# Tuning a nanobody against a Trichoderma cyanovirin-N domain protein

A glutamate on one strand of the target, a cyanovirin-N domain-containing protein from Trichoderma, was met by all three CDR loops of the starting nanobody: one packed against it, one formed a salt bridge, and one paired with its backbone.

Target sequence: MAFSQTAQDFRLDGSLLVATVATEAGDWVESVLDINEYIGNNDGFFEFGGSGIFDSVDVESWRLEGPLLITSLYRLDGSLAEEQVINLDDYIGNQDGVLVFNY

Starting nanobody: EVQLVESGGGLVQAGDSLRLSCTASGRTFGIAFVAWFRQAPGKEREFVSVIIWLLGRTDYADSVRGRFSISADSAKNTVYLQMNSLKPEDTAVYYCAVGRRFSSDYEKAGVYMDHWGQGTQVTVSS

Backbone model:
Amino acid sequence: MAFSQTAQDFRLDGSLLVATVATEAGDWVESVLDINEYIGNNDGFFEFGGSGIFDSVDVESWRLEGPLLITSLYRLDGSLAEEQVINLDDYIGNQDGVLVFNY
Amino acid sequence: EVQLVESGGGLVQAGDSLRLSCTASGRTFGIAFVAWFRQAPGKEREFVSVIIWLLGRTDYADSVRGRFSISADSAKNTVYLQMNSLKPEDTAVYYCAVGRRFSSDYEKAGVYMDHWGQGTQVTVSS
Repeated sequence: MAFSQTAQDFRLDGSLLVATVATEAGDWVESVLDINEYIGNNDGFFEFGGSGIFDSVDVESWRLEGPLLITSLYRLDGSLAEEQVINLDDYIGNQDGVLVFNY
Repeated sequence: EVQLVESGGGLVQAGDSLRLSCTASGRTFGIAFVAWFRQAPGKEREFVSVIIWLLGRTDYADSVRGRFSISADSAKNTVYLQMNSLKPEDTAVYYCAVGRRFSSDYEKAGVYMDHWGQGTQVTVSS
């Protein structure tokens, strides 16, 4: 857990979390995790165990502040919900240079 | 399990072009990097090119930069290596490999690849 503790840098690129992280051997490697595979949108709220969240975000609000993922999500009726925050360090770890999602 | 099927190798003359293909099937979940390596007789396997599957970002070994081009067709789960201006020094078995992580220290890149193809022979005669 807490992938950011062993990362040199990390960023969002679309739905992708891209990070440079340490391996157990002490090497720095790039690893990519697609947030769309793990998180969805349930009527304007984050849905862990869902998928495809990036298809219904307000792109201008979709960002990281440290390990915090911040975004507004569109509701089913097309309205925009208020910004919500999840701490990716609670769900994403570094396993020997590979970003892994645990929920 | 991921399965990689390589094709496109053959015998050509110096200056010719070839296009290699690597098609992935099976469980591709979490794979972000597709790379080509090559191994000439009596030499160690060396990095040739890499692409980040969904981003399209690419890089190349200095020996092939400007002559080789890597690209992806995600709809077909296929990565291509276009090899132009081939030289006898390019003669090798070319391997496709995929991984969930990638080292930009290219001497170590192979260590972090998760699955390898069987290889396809490219022979460039002078």

That residue was Glu30, with each chain numbered sequentially rather than by an antibody scheme. All structures and binding changes here were computed, not measured. Mutations were always in the nanobody, and "the parent sequence" means the best design at that point.

## 1. Position 55

Binding with glutamate in place of Leu55 was predicted to be stronger. This CDR2 leucine had rested against the target's Asp13 and Leu16. Glutamate gave up Leu16 but formed a salt bridge with target Arg11, which presumably outweighed sitting near the acidic Asp13 and Glu30. The mutation was kept.

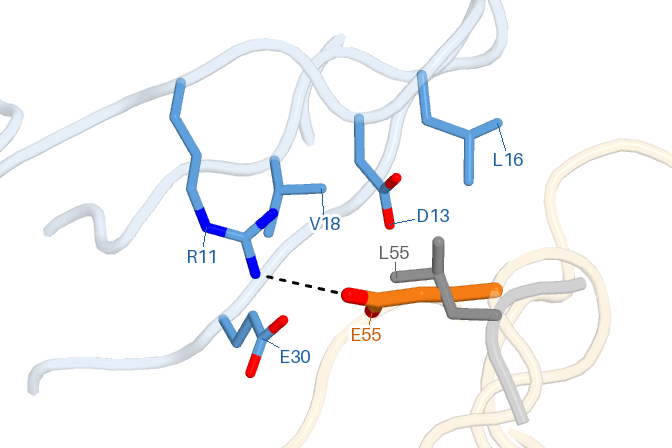
Glutamate (orange) in place of Leu55 (gray), with target Arg11, Asp13, Leu16 and Glu30 in blue. Throughout, dashed lines are the polar contacts of just the one model drawn; some don't hold up in repeat predictions, and the text doesn't count them.

## 2. Positions 33 and 112

Per the model, tryptophan in place of Phe33 plus phenylalanine in place of Tyr112 probably impaired recognition severely. In CDR1, tryptophan retained target Glu30 and Val32 but lost Ser31. In CDR3, removing the tyrosine hydroxyl erased hydrogen bonds to target Thr23 and Asp27. Either change could have been responsible, and neither was kept.

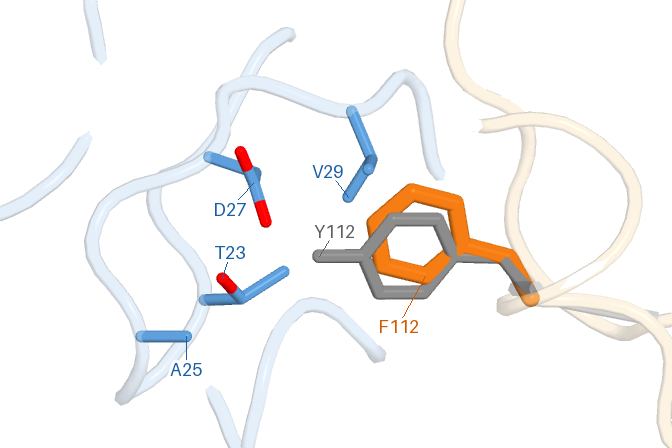
Phenylalanine in place of Tyr112, with target Thr23, Asp27 and Val29.

## 3. Position 104

The variant with tryptophan in place of Ser104 was expected to bind about as well as the parent sequence. The CDR3 serine had made no lasting contact, whereas tryptophan lay against target Glu30 and hydrogen-bonded to it. These additions brought no clear benefit, so serine stayed.

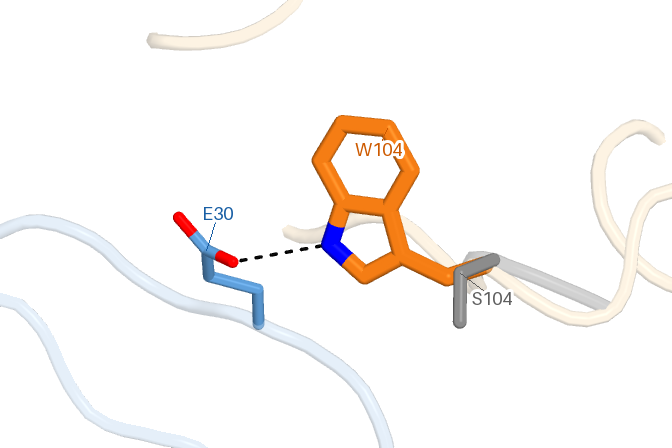
Tryptophan in place of Ser104, with target Glu30.

## 4. Positions 100, 102 and 112

With tyrosine in place of Arg100, leucine in place of Phe102 and phenylalanine in place of Tyr112, the binder lost a great deal of predicted affinity. The original CDR3 residues had engaged, respectively, the target's Val98, its Glu30 backbone, and its Thr23, Asp27 and Val29. The variant could not be placed reliably on the target, leaving the cause unresolved, and it was dropped.

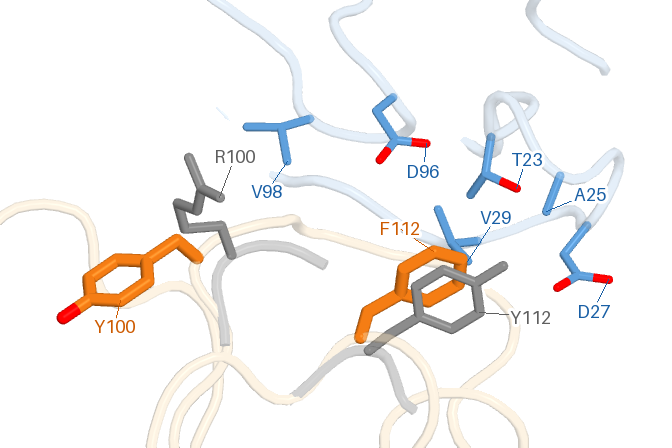
Phenylalanine in place of Tyr112 and tyrosine in place of Arg100, overlaid on the parent's pose with target Thr23, Asp27 and Val98.

## 5. Positions 33 and 103

Against the parent sequence, the variant with tyrosine in place of Phe33 and glycine in place of Ser103 lost on predicted affinity. Tyrosine added hydrogen bonds to target Glu30 and Ser31, and binder Ser104 paired with target Trp28, although binder Lys108 stopped packing against Asp27. Position 103 only grazed the target either way. Burying a hydroxyl or loosening CDR3 may have cost more than the new bonds repaid. Both mutations were discarded.

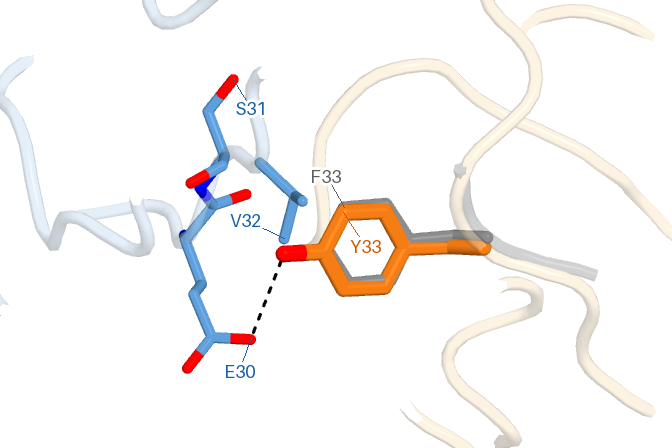
Tyrosine in place of Phe33, with target Glu30, Ser31 and Val32.

## 6. Position 102

Modelled binding with arginine in place of Phe102 was far weaker. Phenylalanine had shared a backbone hydrogen bond with target Glu30, and the variant gave no trustworthy complex. Arginine has the same backbone groups, so the ring may have mattered by holding CDR3 in shape. Phe102 remained.

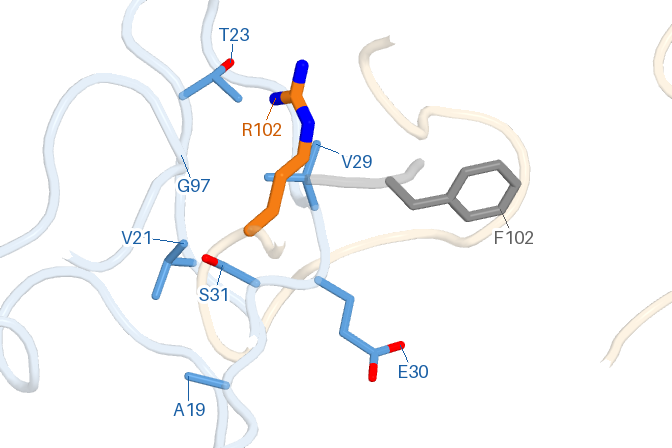
Arginine in place of Phe102, overlaid on the parent's pose with target Val29, Glu30 and Ser31.

## 7. Positions 52 and 104

Per the model, threonine in place of Ile52 plus tryptophan in place of Ser104 probably enhanced recognition. The CDR2 isoleucine had brushed target Glu30 and Val32, while threonine made no persistent contact. Trp104 again hydrogen-bonded to Glu30, and binder Glu55 gained packing against target Leu16.

Since Trp104 alone had tied on this same parent, threonine made the difference, by itself or in partnership. Perhaps the smaller side chain left more room around Glu30. Both mutations were carried forward.

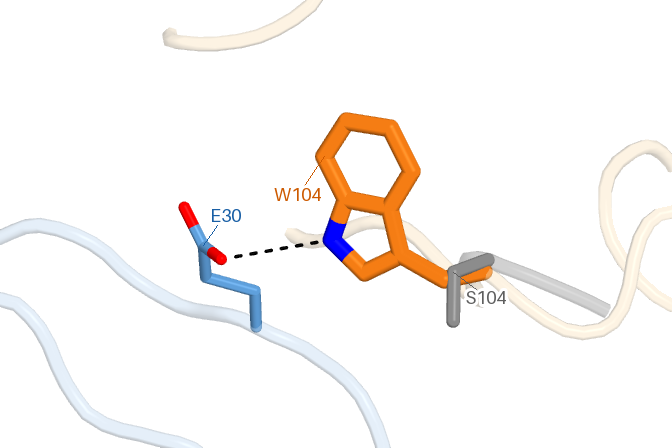
Tryptophan in place of Ser104, beside target Glu30.

## 8. Positions 57 and 101

The variant with lysine in place of Arg57 and asparagine in place of Arg101 was expected to bind far less tightly than the parent sequence. In CDR2, lysine lost the salt bridge to target Glu30 yet stayed near the like-charged Arg11. In CDR3, asparagine hydrogen-bonded to the target's Gly97 backbone but no longer touched Val98. Shorter reach at either position was a plausible cause, and both arginines stayed.

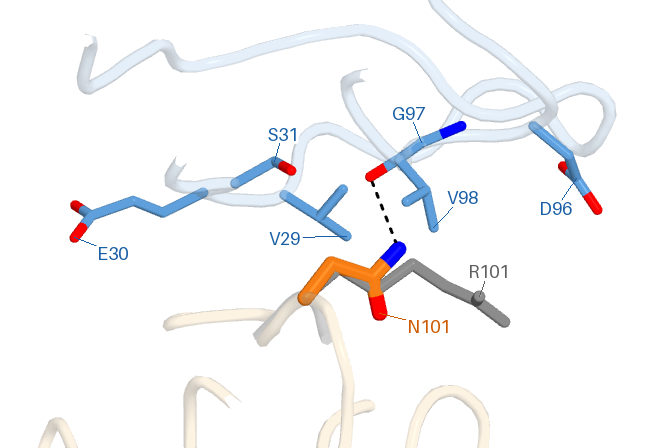
Asparagine in place of Arg101, with target Val29, Asp96, Gly97 and Val98.

## 9. Positions 55, 102 and 108

With leucine in place of Glu55, valine in place of Phe102 and glutamate in place of Lys108, the binder's computed affinity fell sharply. No dependable binding arrangement emerged. The set undid the first trial's mutation, removed the ring at 102 and reversed a charge that had paired with target Asp27, so any part might have hurt. None was kept.

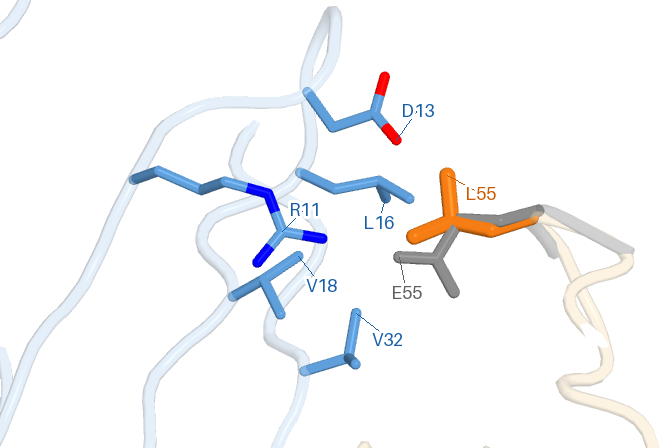
Leucine in place of Glu55, overlaid on the parent's pose with target Arg11, Asp13 and Leu16.

## 10. Position 33

Against the parent sequence, the variant with leucine in place of Phe33 lost heavily on predicted affinity. The ring had lain against target Glu30, but leucine held no stable contact. Its CDR1 neighbours Phe29 and Ala32 also lost target Glu37 and Val32, respectively, suggesting that phenylalanine helped seat the whole loop. Phe33 was retained.

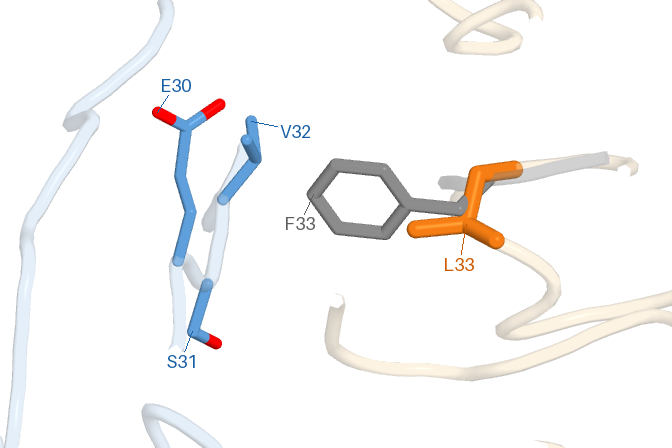
Leucine in place of Phe33, with target Glu30, Ser31 and Val32.

## 11. Positions 102 and 103

Binding with isoleucine in place of Phe102 and leucine in place of Ser103 was predicted to be much weaker. The backbone bond to target Glu30 survived, and leucine settled against target Asp27 and Val29, while binder Lys108 lost its packing on Asp27. These contacts hardly explained so large a drop, though it fitted a structural role for Phe102. The pair was rejected.

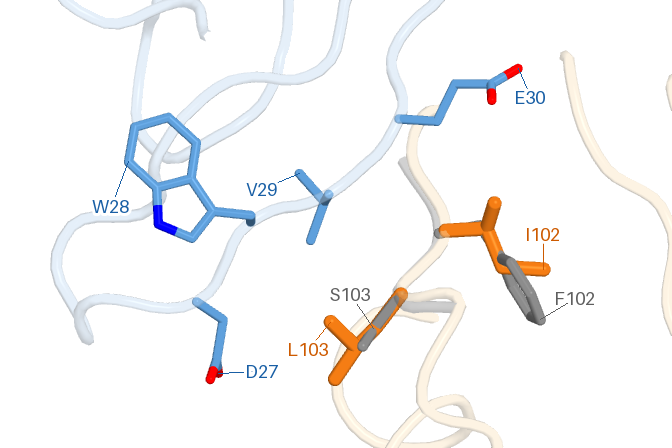
Isoleucine in place of Phe102 and leucine in place of Ser103, with target Asp27, Trp28, Val29 and Glu30.

## 12. Positions 32, 53 and 54

Per the model, tyrosine in place of Ala32, arginine in place of Trp53 and tryptophan in place of Leu54 probably improved recognition. Position 32 still rested on target Val32, and position 53 had no lasting contact before or after. Leu54 had packed only against target Leu16, whereas tryptophan spread across Leu16, Val18, Glu30 and Val32 and hydrogen-bonded to Asp13.

An indole offers a broad face and an NH donor, which suits a hydrophobic patch edged by an acid. Its contribution was not isolated, however, and all three mutations went forward.

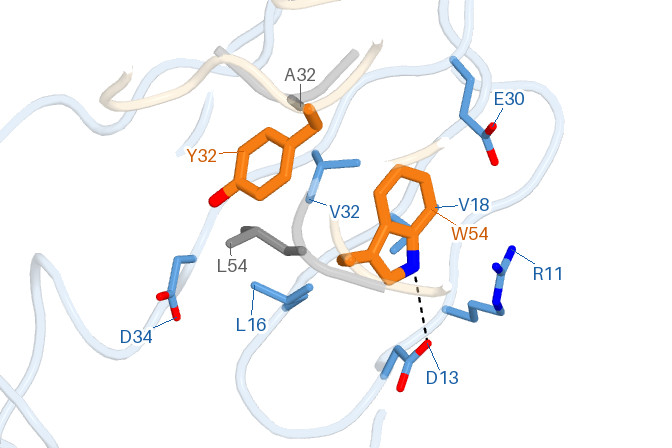
Tryptophan in place of Leu54 and tyrosine in place of Ala32, with target Asp13, Leu16, Val18, Glu30 and Val32.

## 13. Positions 54, 102 and 112

The variant with tyrosine in place of Trp54, aspartate in place of Phe102 and tryptophan in place of Tyr112 was expected to bind much less tightly than the parent sequence. The replaced residues had engaged the target's Leu16 patch, Glu30 backbone and Thr23/Asp27 pair. Without a credible model of the new complex, the damage could not be apportioned. The parent sequence stood.

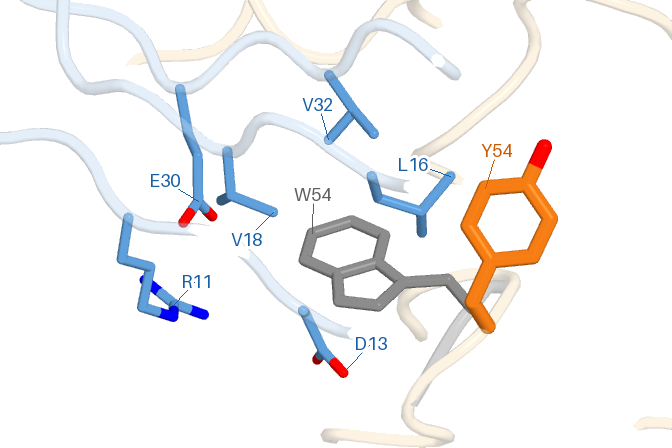
Tyrosine in place of Trp54, overlaid on the parent's pose with target Asp13, Leu16, Val18 and Val32.

## 14. Position 32

With lysine in place of Tyr32, the binder lost predicted affinity. Lysine still touched target Val32, but binder Trp54 no longer packed against Glu30. The tyrosine ring may have supported the neighbouring packing better than a flexible, charged chain did, and it stayed.

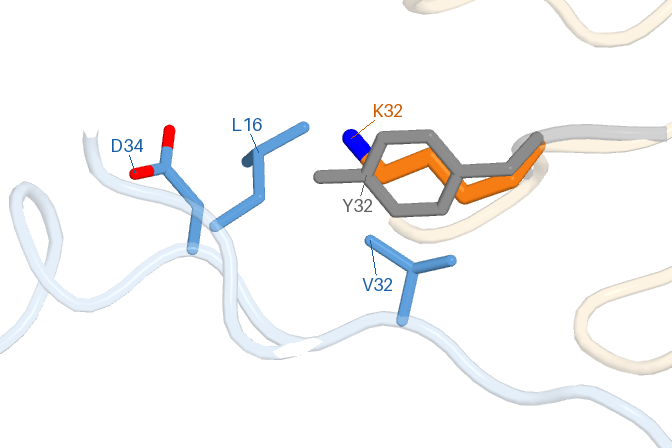
Lysine in place of Tyr32, with target Leu16, Val32 and Asp34.

## 15. Positions 32, 57 and 104

Against the parent sequence, the variant with threonine in place of Tyr32, proline in place of Arg57 and tyrosine in place of Trp104 lost badly on computed affinity. Threonine kept target Val32, proline gave up a faint contact with Glu30, and tyrosine leaned on Glu30 without tryptophan's hydrogen bond. Binder Arg53 now reached target Leu16 and Asp34, while Trp54 lost Asp13 and Leu16. That exchange suggested a rearranged CDR2, possibly from the proline. The variant was discarded.

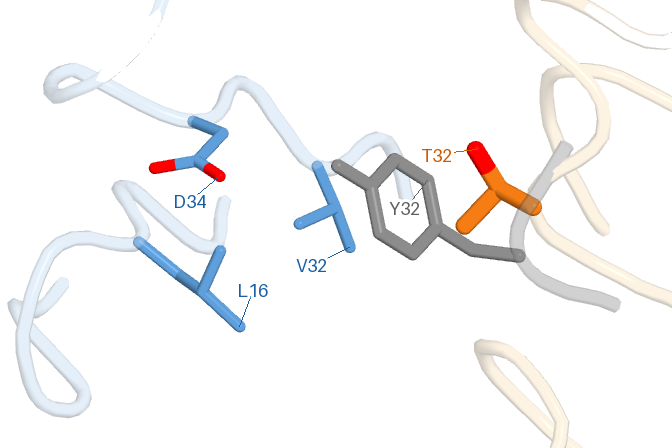
Threonine in place of Tyr32, with target Leu16, Val32 and Asp34.

## 16. Position 29

Predicted binding with serine in place of Phe29 was about the same. Serine lost the ring's contact with target Glu37, but elsewhere in CDR1, Tyr32 picked up target Leu16 and Phe33 picked up Val32, perhaps compensating. The mutation was not adopted.

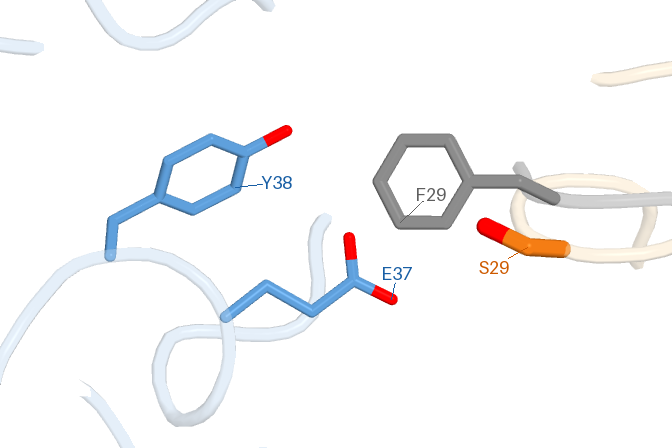
Serine in place of Phe29, with target Glu37 and Tyr38.

## The resulting design and what the target favored

The best design came from trial 12 and was predicted to bind far better than the start. It carried Tyr32, Thr52, Arg53, Trp54, Glu55 and Trp104.

Final nanobody: EVQLVESGGGLVQAGDSLRLSCTASGRTFGIYFVAWFRQAPGKEREFVSVITRWEGRTDYADSVRGRFSISADSAKNTVYLQMNSLKPEDTAVYYCAVGRRFSWDYEKAGVYMDHWGQGTQVTVSS

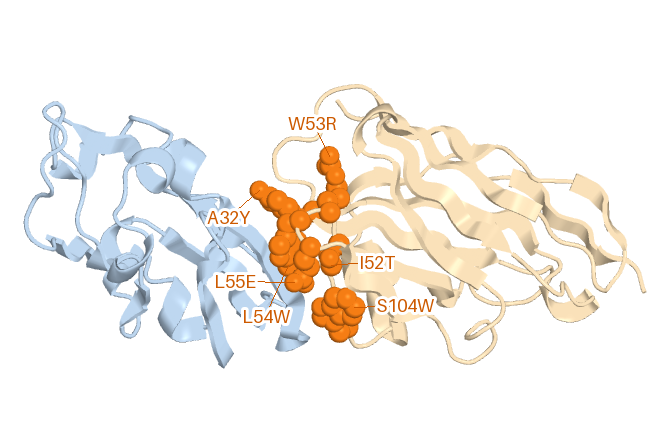
The final complex, with the target pale blue, the binder pale orange and side chains that differ from the start as orange spheres.

Around target Glu30, the predictions favored phenylalanine at binder positions 33 and 102, where single substitutions were very costly, and threonine at 52 alongside tryptophan at 104. Over the target's Leu16, Val18 and Val32, they favored the combination containing the aromatic Trp54 and Tyr32, with an acid at 55 facing target Arg11.

The preferred design also retained the binder's long, basic Arg57, Arg100 and Arg101, the last pairing with target Asp96, plus Lys108 and the Tyr112 hydroxyl facing target Asp27. Evidence for these was softer, since they changed only in combinations. Binder Phe29 appeared replaceable.

The predictions argued against replacing Phe33 or Phe102, putting lysine at 32, or assuming that extra hydrogen bonds would by themselves improve binding.